The target is a NIPSNAP domain-containing protein from Paenibacillus, and the sequence used here may represent a single domain of it.

Target sequence: MEIKVFIEYKIISEKRDMFMQLLPDLKQNAAEHGGREYKIYEGTDQPNLIVEEFLLQDIERYQMIKAERLNPDSPFWSKHHEHIAGGADKLHIWAFKALE

The starting design is a helical minibinder of 85 residues: NYEEKQVERAKIMLDYLKALKRDGADEPSERAARRLIKQLQENAPKGNPEFDRLFAEILKTFEEVAAQRAAAEGGGGSRSSSASQ

Predicted starting complex, target first:
Amino acid sequence: MEIKVFIEYKIISEKRDMFMQLLPDLKQNAAEHGGREYKIYEGTDQPNLIVEEFLLQDIERYQMIKAERLNPDSPFWSKHHEHIAGGADKLHIWAFKALE
Amino acid sequence: NYEEKQVERAKIMLDYLKALKRDGADEPSERAARRLIKQLQENAPKGNPEFDRLFAEILKTFEEVAAQRAAAEGGGGSRSSSASQ
């Protein structure tokens, strides 16, 4: 019942350097919630388009991470949203169950 | 709409804690859960009976998760559980 999570957003160009300083915290947060094989990418055709991916063992962990990533009352995640073009409304999160 | 969102967050948190209890949480997961519960409490809607009921269940479930982990780690001092059943 392994879940592959994808998180996609475009960062604000002038905040790119500050965003890059968050990368270790993004990885650590995923790991603290049981995330494995965390990877983060930037689009080759779309500058500043970011995709994060990682594995979770179940849907309950996915729903918790999704809820927290979108939480405007979280000090860390509200700070993350300030780097996103269009804010949290443009933070796209979805996941797939592994079929093997 | 804020109250509805906090009730939804509480429901999601409870399901997550039940999964941690099922699996036996590790130390990073317990620490993260404790931090998130504190944030949820700080942003609790005032006078919302559904939220209050969910949050009580959250605290109870989290204490069970913490007690489970303490027993597995052999930490005798943390076995003095304050779980309110």

The site comprises a helical patch around target residues E32 and H33 and a longer stretch from Q57 to P75. In that stretch, a helix bearing E60, R61, Q63, M64, A67 and E68 runs between one loop containing Q57 and D58 and another containing N71, D73 and S74. The starting design faces this surface with its first two helices.

All structures and binding effects described here are computed rather than measured. Each mutant is built on the best design so far and compared with it.

## Mutant 1: I12F/D15R

Both replacements lie in binder helix 1, where I12 rests against target Q63, M64 and A67, and D15 only grazes target E60. The mutant is predicted to bind much more weakly and is not kept. No reliable complex is obtained, so its contacts are unknown. A rigid aromatic ring may be too large for the space isoleucine fills against the target helix, but the arginine could also be responsible.

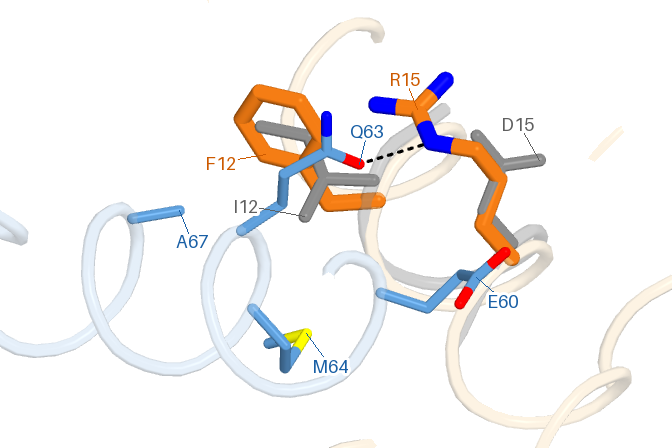
Close-up of I12F/D15R near target E60, Q63, M64 and A67, with old side chains in gray, new ones in orange and target residues in blue. Dashes in these pictures mark polar contacts in a single prediction; the text counts only contacts that most of the models share.

## Mutant 2: M13L

M13, in binder helix 1, lies against target M64. The predicted effect of leucine here is strongly negative, and the replacement is dropped. The mutant cannot be placed on the target with confidence. Leucine is hydrophobic like methionine, but its branched end may be harder to fit beside M64 than a slender, flexible chain.

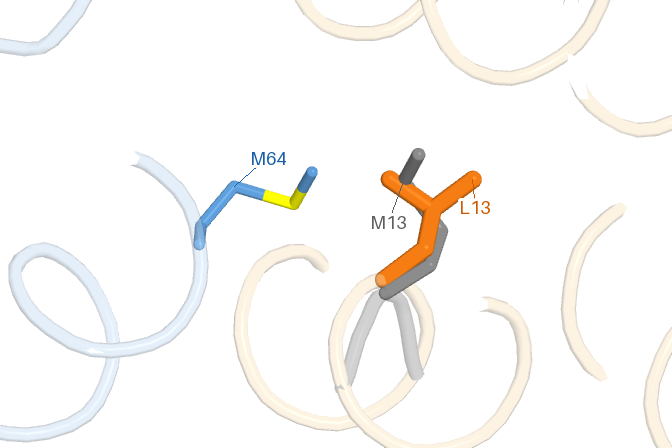
M13L beside target M64, with the mutant superimposed on the earlier design's pose.

## Mutant 3: Q6R/Y16F

In binder helix 1, Q6 forms a hydrogen bond with target D73, and Y16 lies against target R61 and M64. This pair is predicted to be advantageous, and the mutant becomes the best design so far.

R6 now makes a salt bridge with D73, as does the unchanged binder residue R9. F16 retains the contacts with R61 and M64 and also reaches target H33. A positive charge suits the acidic loop residue, and removing the tyrosine hydroxyl may let the ring settle into a partly nonpolar site. This mutant alone does not show how the gain divides between the two.

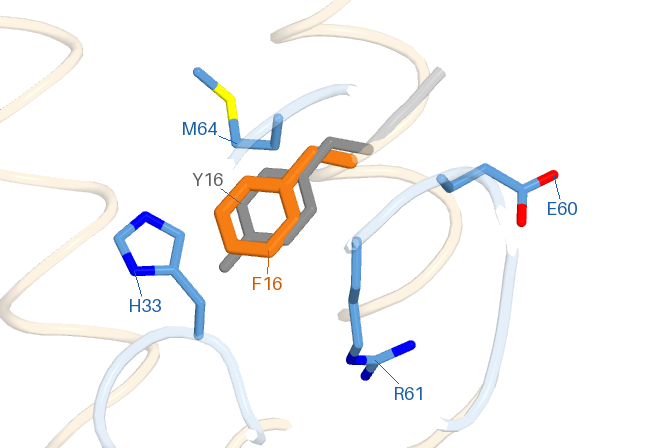
Y16F among target H33, E60, R61 and M64.

## Mutant 4: D23F

D23, in binder helix 1, makes a hydrogen bond with target Q57 and a salt bridge with target R61, although it also sits near the like charge of target D58. Phenylalanine is predicted to be severely damaging and is not retained. No dependable binding mode emerges. The ring would remove any repulsion from D58, but it can form neither the hydrogen bond nor the salt bridge, and its bulk probably suits this polar patch poorly.

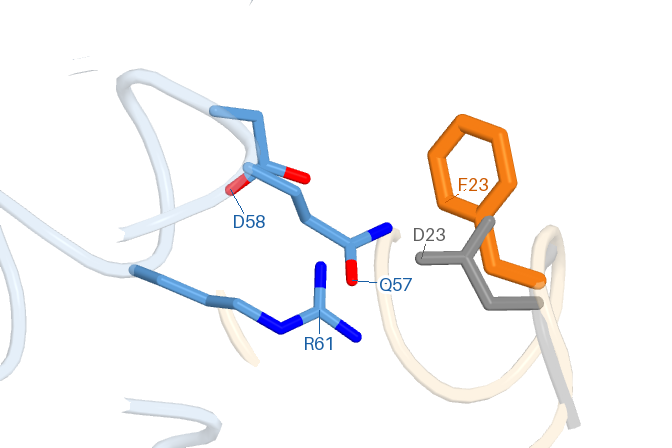
D23F near target Q57, D58 and R61, overlaid on the earlier design's pose.

## Mutant 5: F16W

Binder F16 is nestled among target H33, R61 and M64. With tryptophan in its place, the design is predicted to bind far more weakly, so phenylalanine stays. The position of the mutant on the target is uncertain. The likely explanation is size, since a site that accommodates a single ring may have no room for the fused rings of an indole.

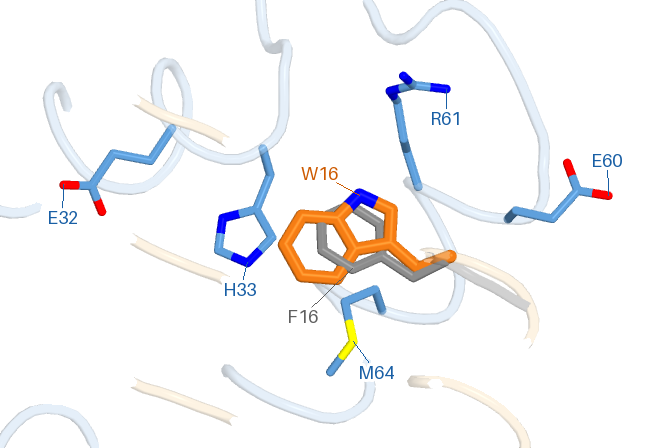
F16W, shown in the earlier design's pose with target E32, H33, E60, R61 and M64.

## Mutant 6: R6H/F16Y

This mutant alters binder R6, which pairs with target D73, and restores tyrosine at binder position 16, where phenylalanine touches target H33, R61 and M64. The predicted effect is strongly negative, and neither replacement is carried forward.

The modelled complex is too uncertain to interpret. Histidine is shorter than arginine and mostly uncharged at neutral pH, so it is a poor substitute in a salt bridge. The returning hydroxyl may add to the loss, although the starting design accommodates it.

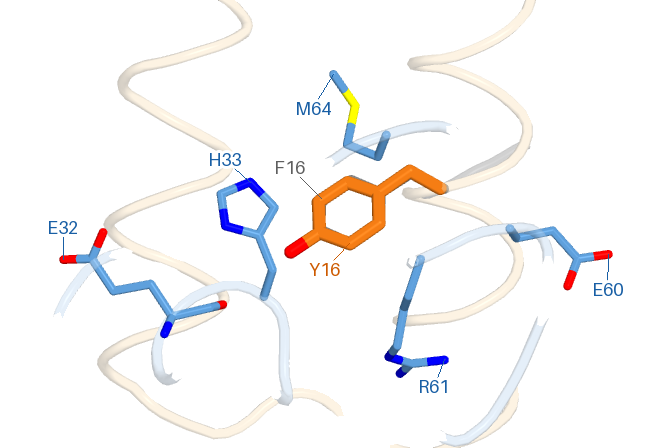
F16Y with target E32, H33, E60, R61 and M64, superimposed on the earlier design's pose.

## Mutant 7: D15H/F16E

Binder D15 has only a marginal contact with target E60, whereas its neighbor F16 lies against target H33, R61 and M64. Much weaker binding is predicted for the mutant, which is set aside. It has no well-defined placement on the target. Glutamate could in principle pair with R61, but it gives up the aromatic surface and puts a charge next to M64. This is a plausible cause, though an effect of the histidine cannot be excluded.

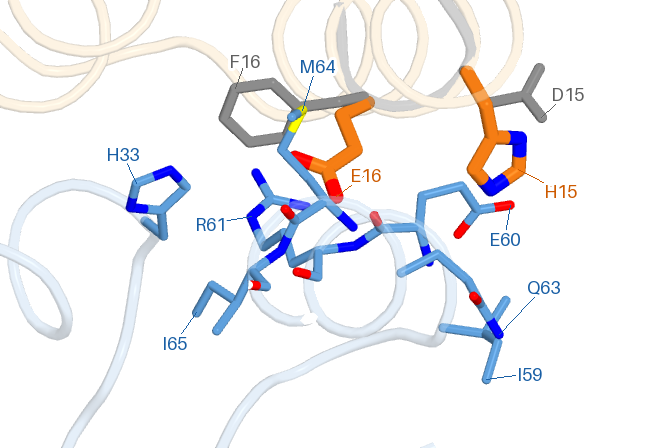
D15H/F16E in the earlier design's pose, with nearby target residues including H33, E60, R61 and M64.

## Mutant 8: L36I

L36 lies in binder helix 2 and, in the best design so far, contacts target M64 and E68. The isoleucine mutant is predicted to bind more tightly, and L36I is carried forward alongside Q6R/Y16F. I36 touches the same residues, so the contacts do not explain the gain. Branching closer to the backbone may give a better fit against M64 and the aliphatic part of E68.

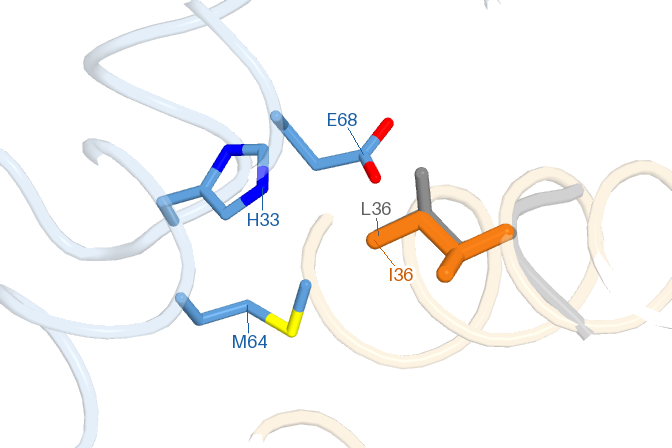
L36I beside target H33, M64 and E68.

## Mutant 9: S29K/A32R

Two small residues in binder helix 2 are replaced. S29 forms a hydrogen bond with the backbone of target E32, and A32 sits against that same glutamate. The combination is predicted to be highly damaging and is discarded.

No credible pose is found. Positive charges might seem well matched to a glutamate, but the helix passes close to the target here, and long side chains may crowd it. The serine hydroxyl is also lost, and the effects of the two replacements cannot be separated.

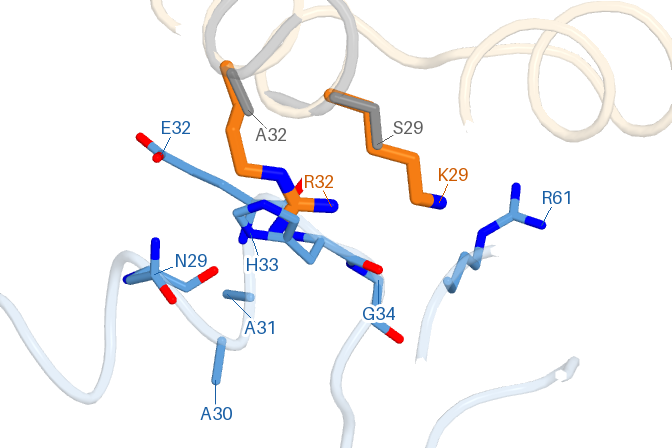
S29K/A32R overlaid on the earlier design's pose, near target N29 to G34 and R61.

## Mutant 10: M13A/D15N

In binder helix 1, M13 rests on target M64, and D15 is at the edge of contact with target E60. The predicted effect is positive, and both replacements join Q6R/Y16F/L36I in the best design so far.

A13 and N15 touch M64 and E60, respectively, only lightly. Elsewhere, binder F16 regains a contact with target H33 that had lapsed, and binder R35 gains a salt bridge with target E68. Binder S29 loses its hydrogen bond to the backbone of target E32, and binder A32 eases away from that residue.

Alanine may allow the helices to reseat around M64, which would fit with leucine faring badly because of its shape. Asparagine removes a negative charge near E60. Either or both could account for the gain.

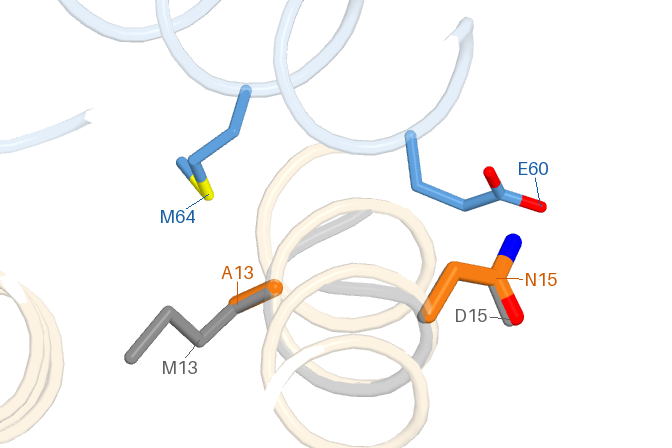
M13A/D15N opposite target M64 and E60.

## Mutant 11: R6Q

Binder R6, which forms a salt bridge with target D73, is returned to the glutamine of the starting design. The mutant is predicted to bind much more weakly, and arginine is retained. A reliable complex is no longer obtained. Because this is a single replacement, it shows that the prediction for this design depends heavily on R6. Glutamine can form a hydrogen bond with D73 but lacks the charge, which is probably also the shortcoming of histidine.

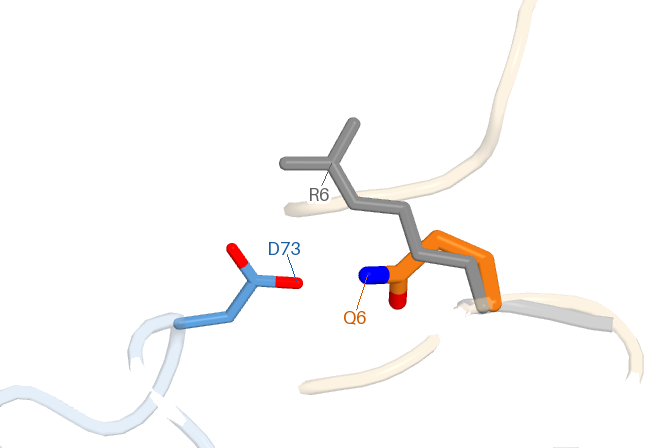
R6Q near target D73, superimposed on the earlier design's pose.

## Mutant 12: L20M/A32L

L20, in binder helix 1, brushes target R61, while A32, in helix 2, lightly touches target E32 and H33. Together the replacements are predicted to be very damaging, and they are not kept.

M20 has no persistent contact with the target, and L32 lies against H33. Binder F16 loses its own contact with H33, and binder R22 loses its salt bridge with target D58 while also moving away from the like charge of R61. New contacts, from binder Y2 to target P72 and from binder S29 to target R61, do not appear to compensate. Leucine may come between F16 and H33, although M20 could also disturb the packing.

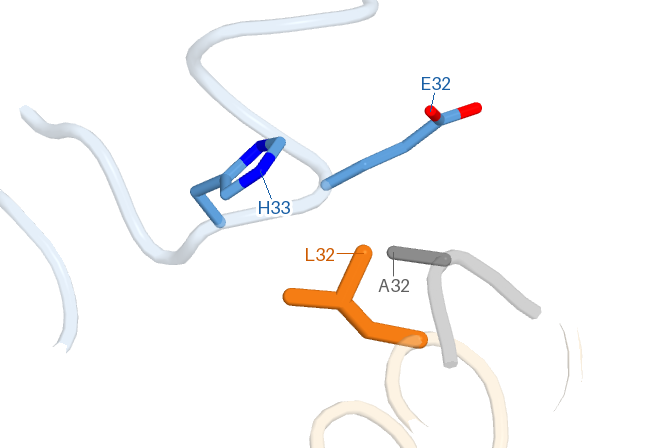
A32L next to target E32 and H33.

## Mutant 13: K5R/R9Y

In binder helix 1, K5 makes no lasting contact with the target. R9 lies along target N71, forms a hydrogen bond with it and makes a salt bridge with target D73. The pair is predicted to be tolerated but brings no clear gain, so the best design so far is unchanged.

R5 remains out of contact. Y9 gives up the hydrogen bond and salt bridge and instead lies across target M64, A67, E68 and N71. The added packing may offset the lost polar interactions.

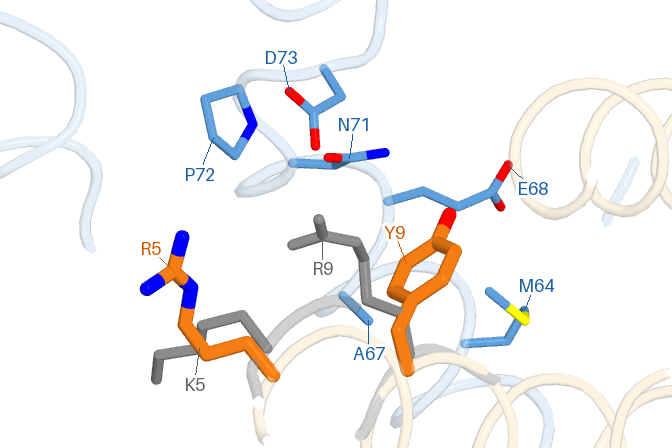
K5R/R9Y with target M64, A67, E68, N71, P72 and D73.

## Mutant 14: K5R

The replacement of binder K5, which does not engage the target, is now made alone. Its predicted effect is neutral, and lysine is kept. Arginine likewise finds no stable partner, as expected for an exchange that preserves charge outside the interface.

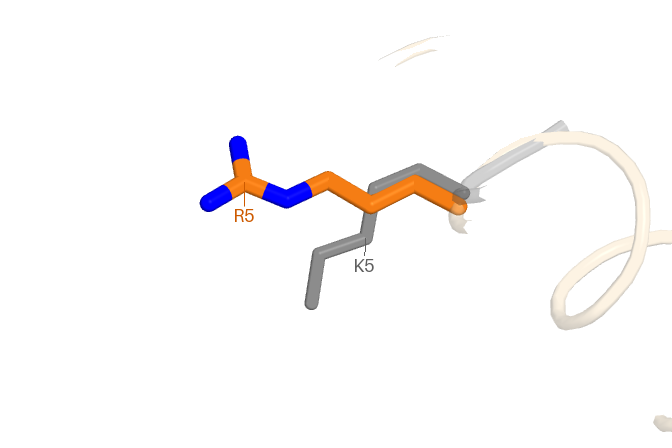
K5R, with no target residue close enough to be drawn.

## Mutant 15: R9Y/A66V

Binder R9, the partner of target N71 and D73, is replaced together with A66, a residue of binder helix 3 with no consistent target contact. The mutant is predicted to bind about as tightly as the best design so far and is not adopted. Y9 again covers target M64, A67, E68 and N71, and binder Y2 gains a hydrogen bond with D73. V66 stays clear of the target and probably contributes little.

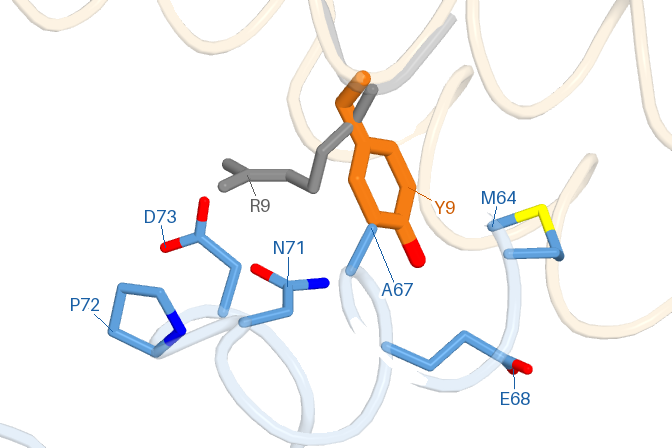
R9Y near target M64, A67, E68 and the N71 to D73 loop segment.

## Mutant 16: R9Y

Here the only change is at binder R9, which contacts target N71 and pairs with target D73. Tyrosine is predicted to be tolerated, with no advantage, and arginine remains. The ring lies against target M64, A67, E68 and N71, so the exchange of polar interactions for packing appears roughly even without a second replacement. Position 9 thus differs from position 6, where both mutants lacking the arginine fare badly in the predictions.

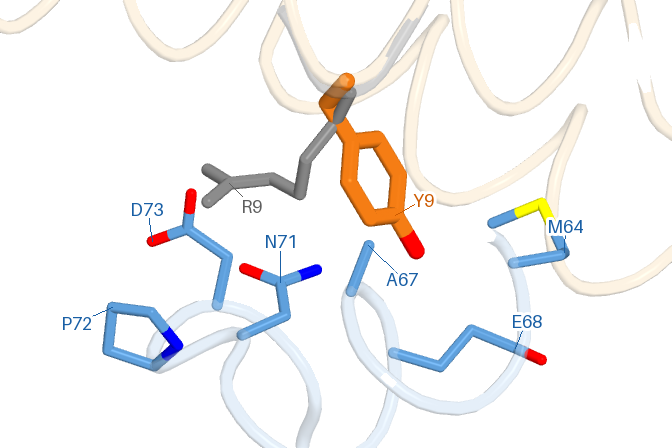
The single replacement R9Y with target M64, A67, E68, N71, P72 and D73.

## Mutant 17: R9Y/G75S

R9Y, which removes the binder arginine contacting target N71 and D73, is combined with a replacement at G75, in binder helix 3 and outside the interface. Predicted binding is essentially unchanged, and neither replacement is carried forward. Y9 has the same neighbors as before, and S75 does not engage the target. Binder Y2 again forms a hydrogen bond with D73, without evident benefit.

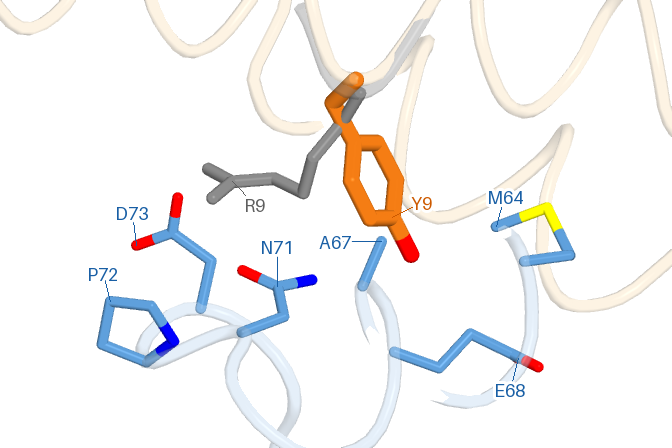
R9Y from the R9Y/G75S mutant, beside target M64, A67, E68 and N71 to D73.

## Mutant 18: R35Q

R35, in binder helix 2, forms salt bridges with target E32 and E68. The predicted effect of glutamine is strongly negative, so arginine is kept.

Q35 makes no sustained contact with the target, and the binder shifts position. Binder R9 loses its hydrogen bond with target N71 and its salt bridge with target D73, and binder F16 parts from target H33. These wider losses suggest that R35, by linking acidic residues on separate target helices, helps to set the orientation of the whole binder.

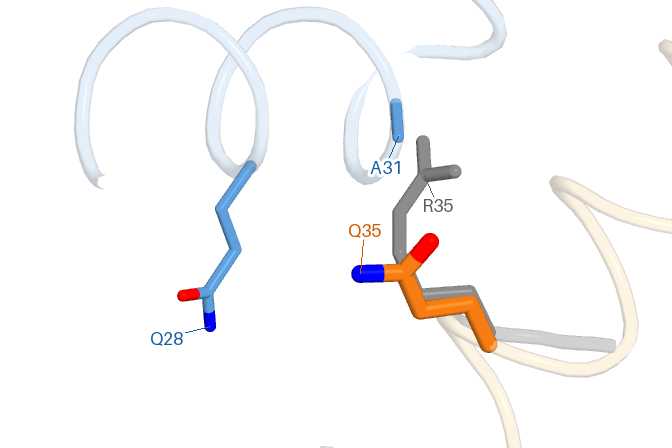
R35Q near target Q28 and A31, with the earlier binder superimposed on the new pose.

## Mutant 19: A25M

A25 lies in the loop between binder helices 1 and 2 and has no regular contact with the target. Methionine is predicted to make no appreciable difference and is not adopted. The longer side chain also finds no partner, which probably explains the neutral result.

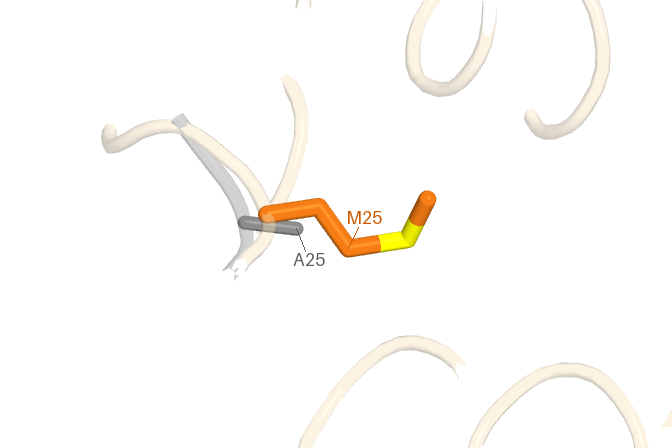
A25M, with no target residue near enough to be shown.

## Final design and target preferences

The best design overall is mutant 10, which carries Q6R/M13A/D15N/Y16F/L36I and is predicted to bind much more tightly than the starting design, with a confidently modelled interface.

Final sequence: NYEEKRVERAKIALNFLKALKRDGADEPSERAARRIIKQLQENAPKGNPEFDRLFAEILKTFEEVAAQRAAAEGGGGSRSSSASQ

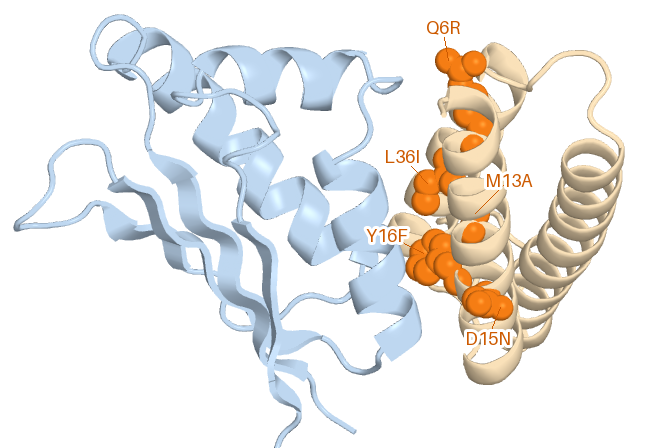
The final complex, with the target in pale blue, the binder in pale orange and side chains that differ from the start as orange spheres.

The predictions favor a closely fitted hydrophobic center around target M64. Binder I12 covers target Q63, M64 and A67, F16 lies among H33, R61 and M64, and I36 meets M64 and E68. Shape seems to matter more than bulk, as phenylalanine is preferred to tryptophan at position 16 and isoleucine to leucine at 36. Alanine at 13 and asparagine at 15 are favored as a pair.

Around this center, the predictions favor complementary charges: arginine at binder position 6 for target D73, arginine at 35 for E32 and E68, and aspartate at 23 for Q57 and R61. Replacing any of these alone is predicted to be very damaging. Binder R22 and R31 add salt bridges with target D58 and E32, respectively, but are not varied. Position 9 accepts either arginine or tyrosine, and the replacements at 5, 25, 66 and 75, which make no steady target contact, bring no predicted gain.

The predictions argue against neutral residues at binder positions 6 and 35, leucine at 13, tryptophan at 16 and phenylalanine at 23. Larger side chains at 12, 29 and 32, and an acidic one at 16, also appear unfavorable, although that evidence comes only from double mutants.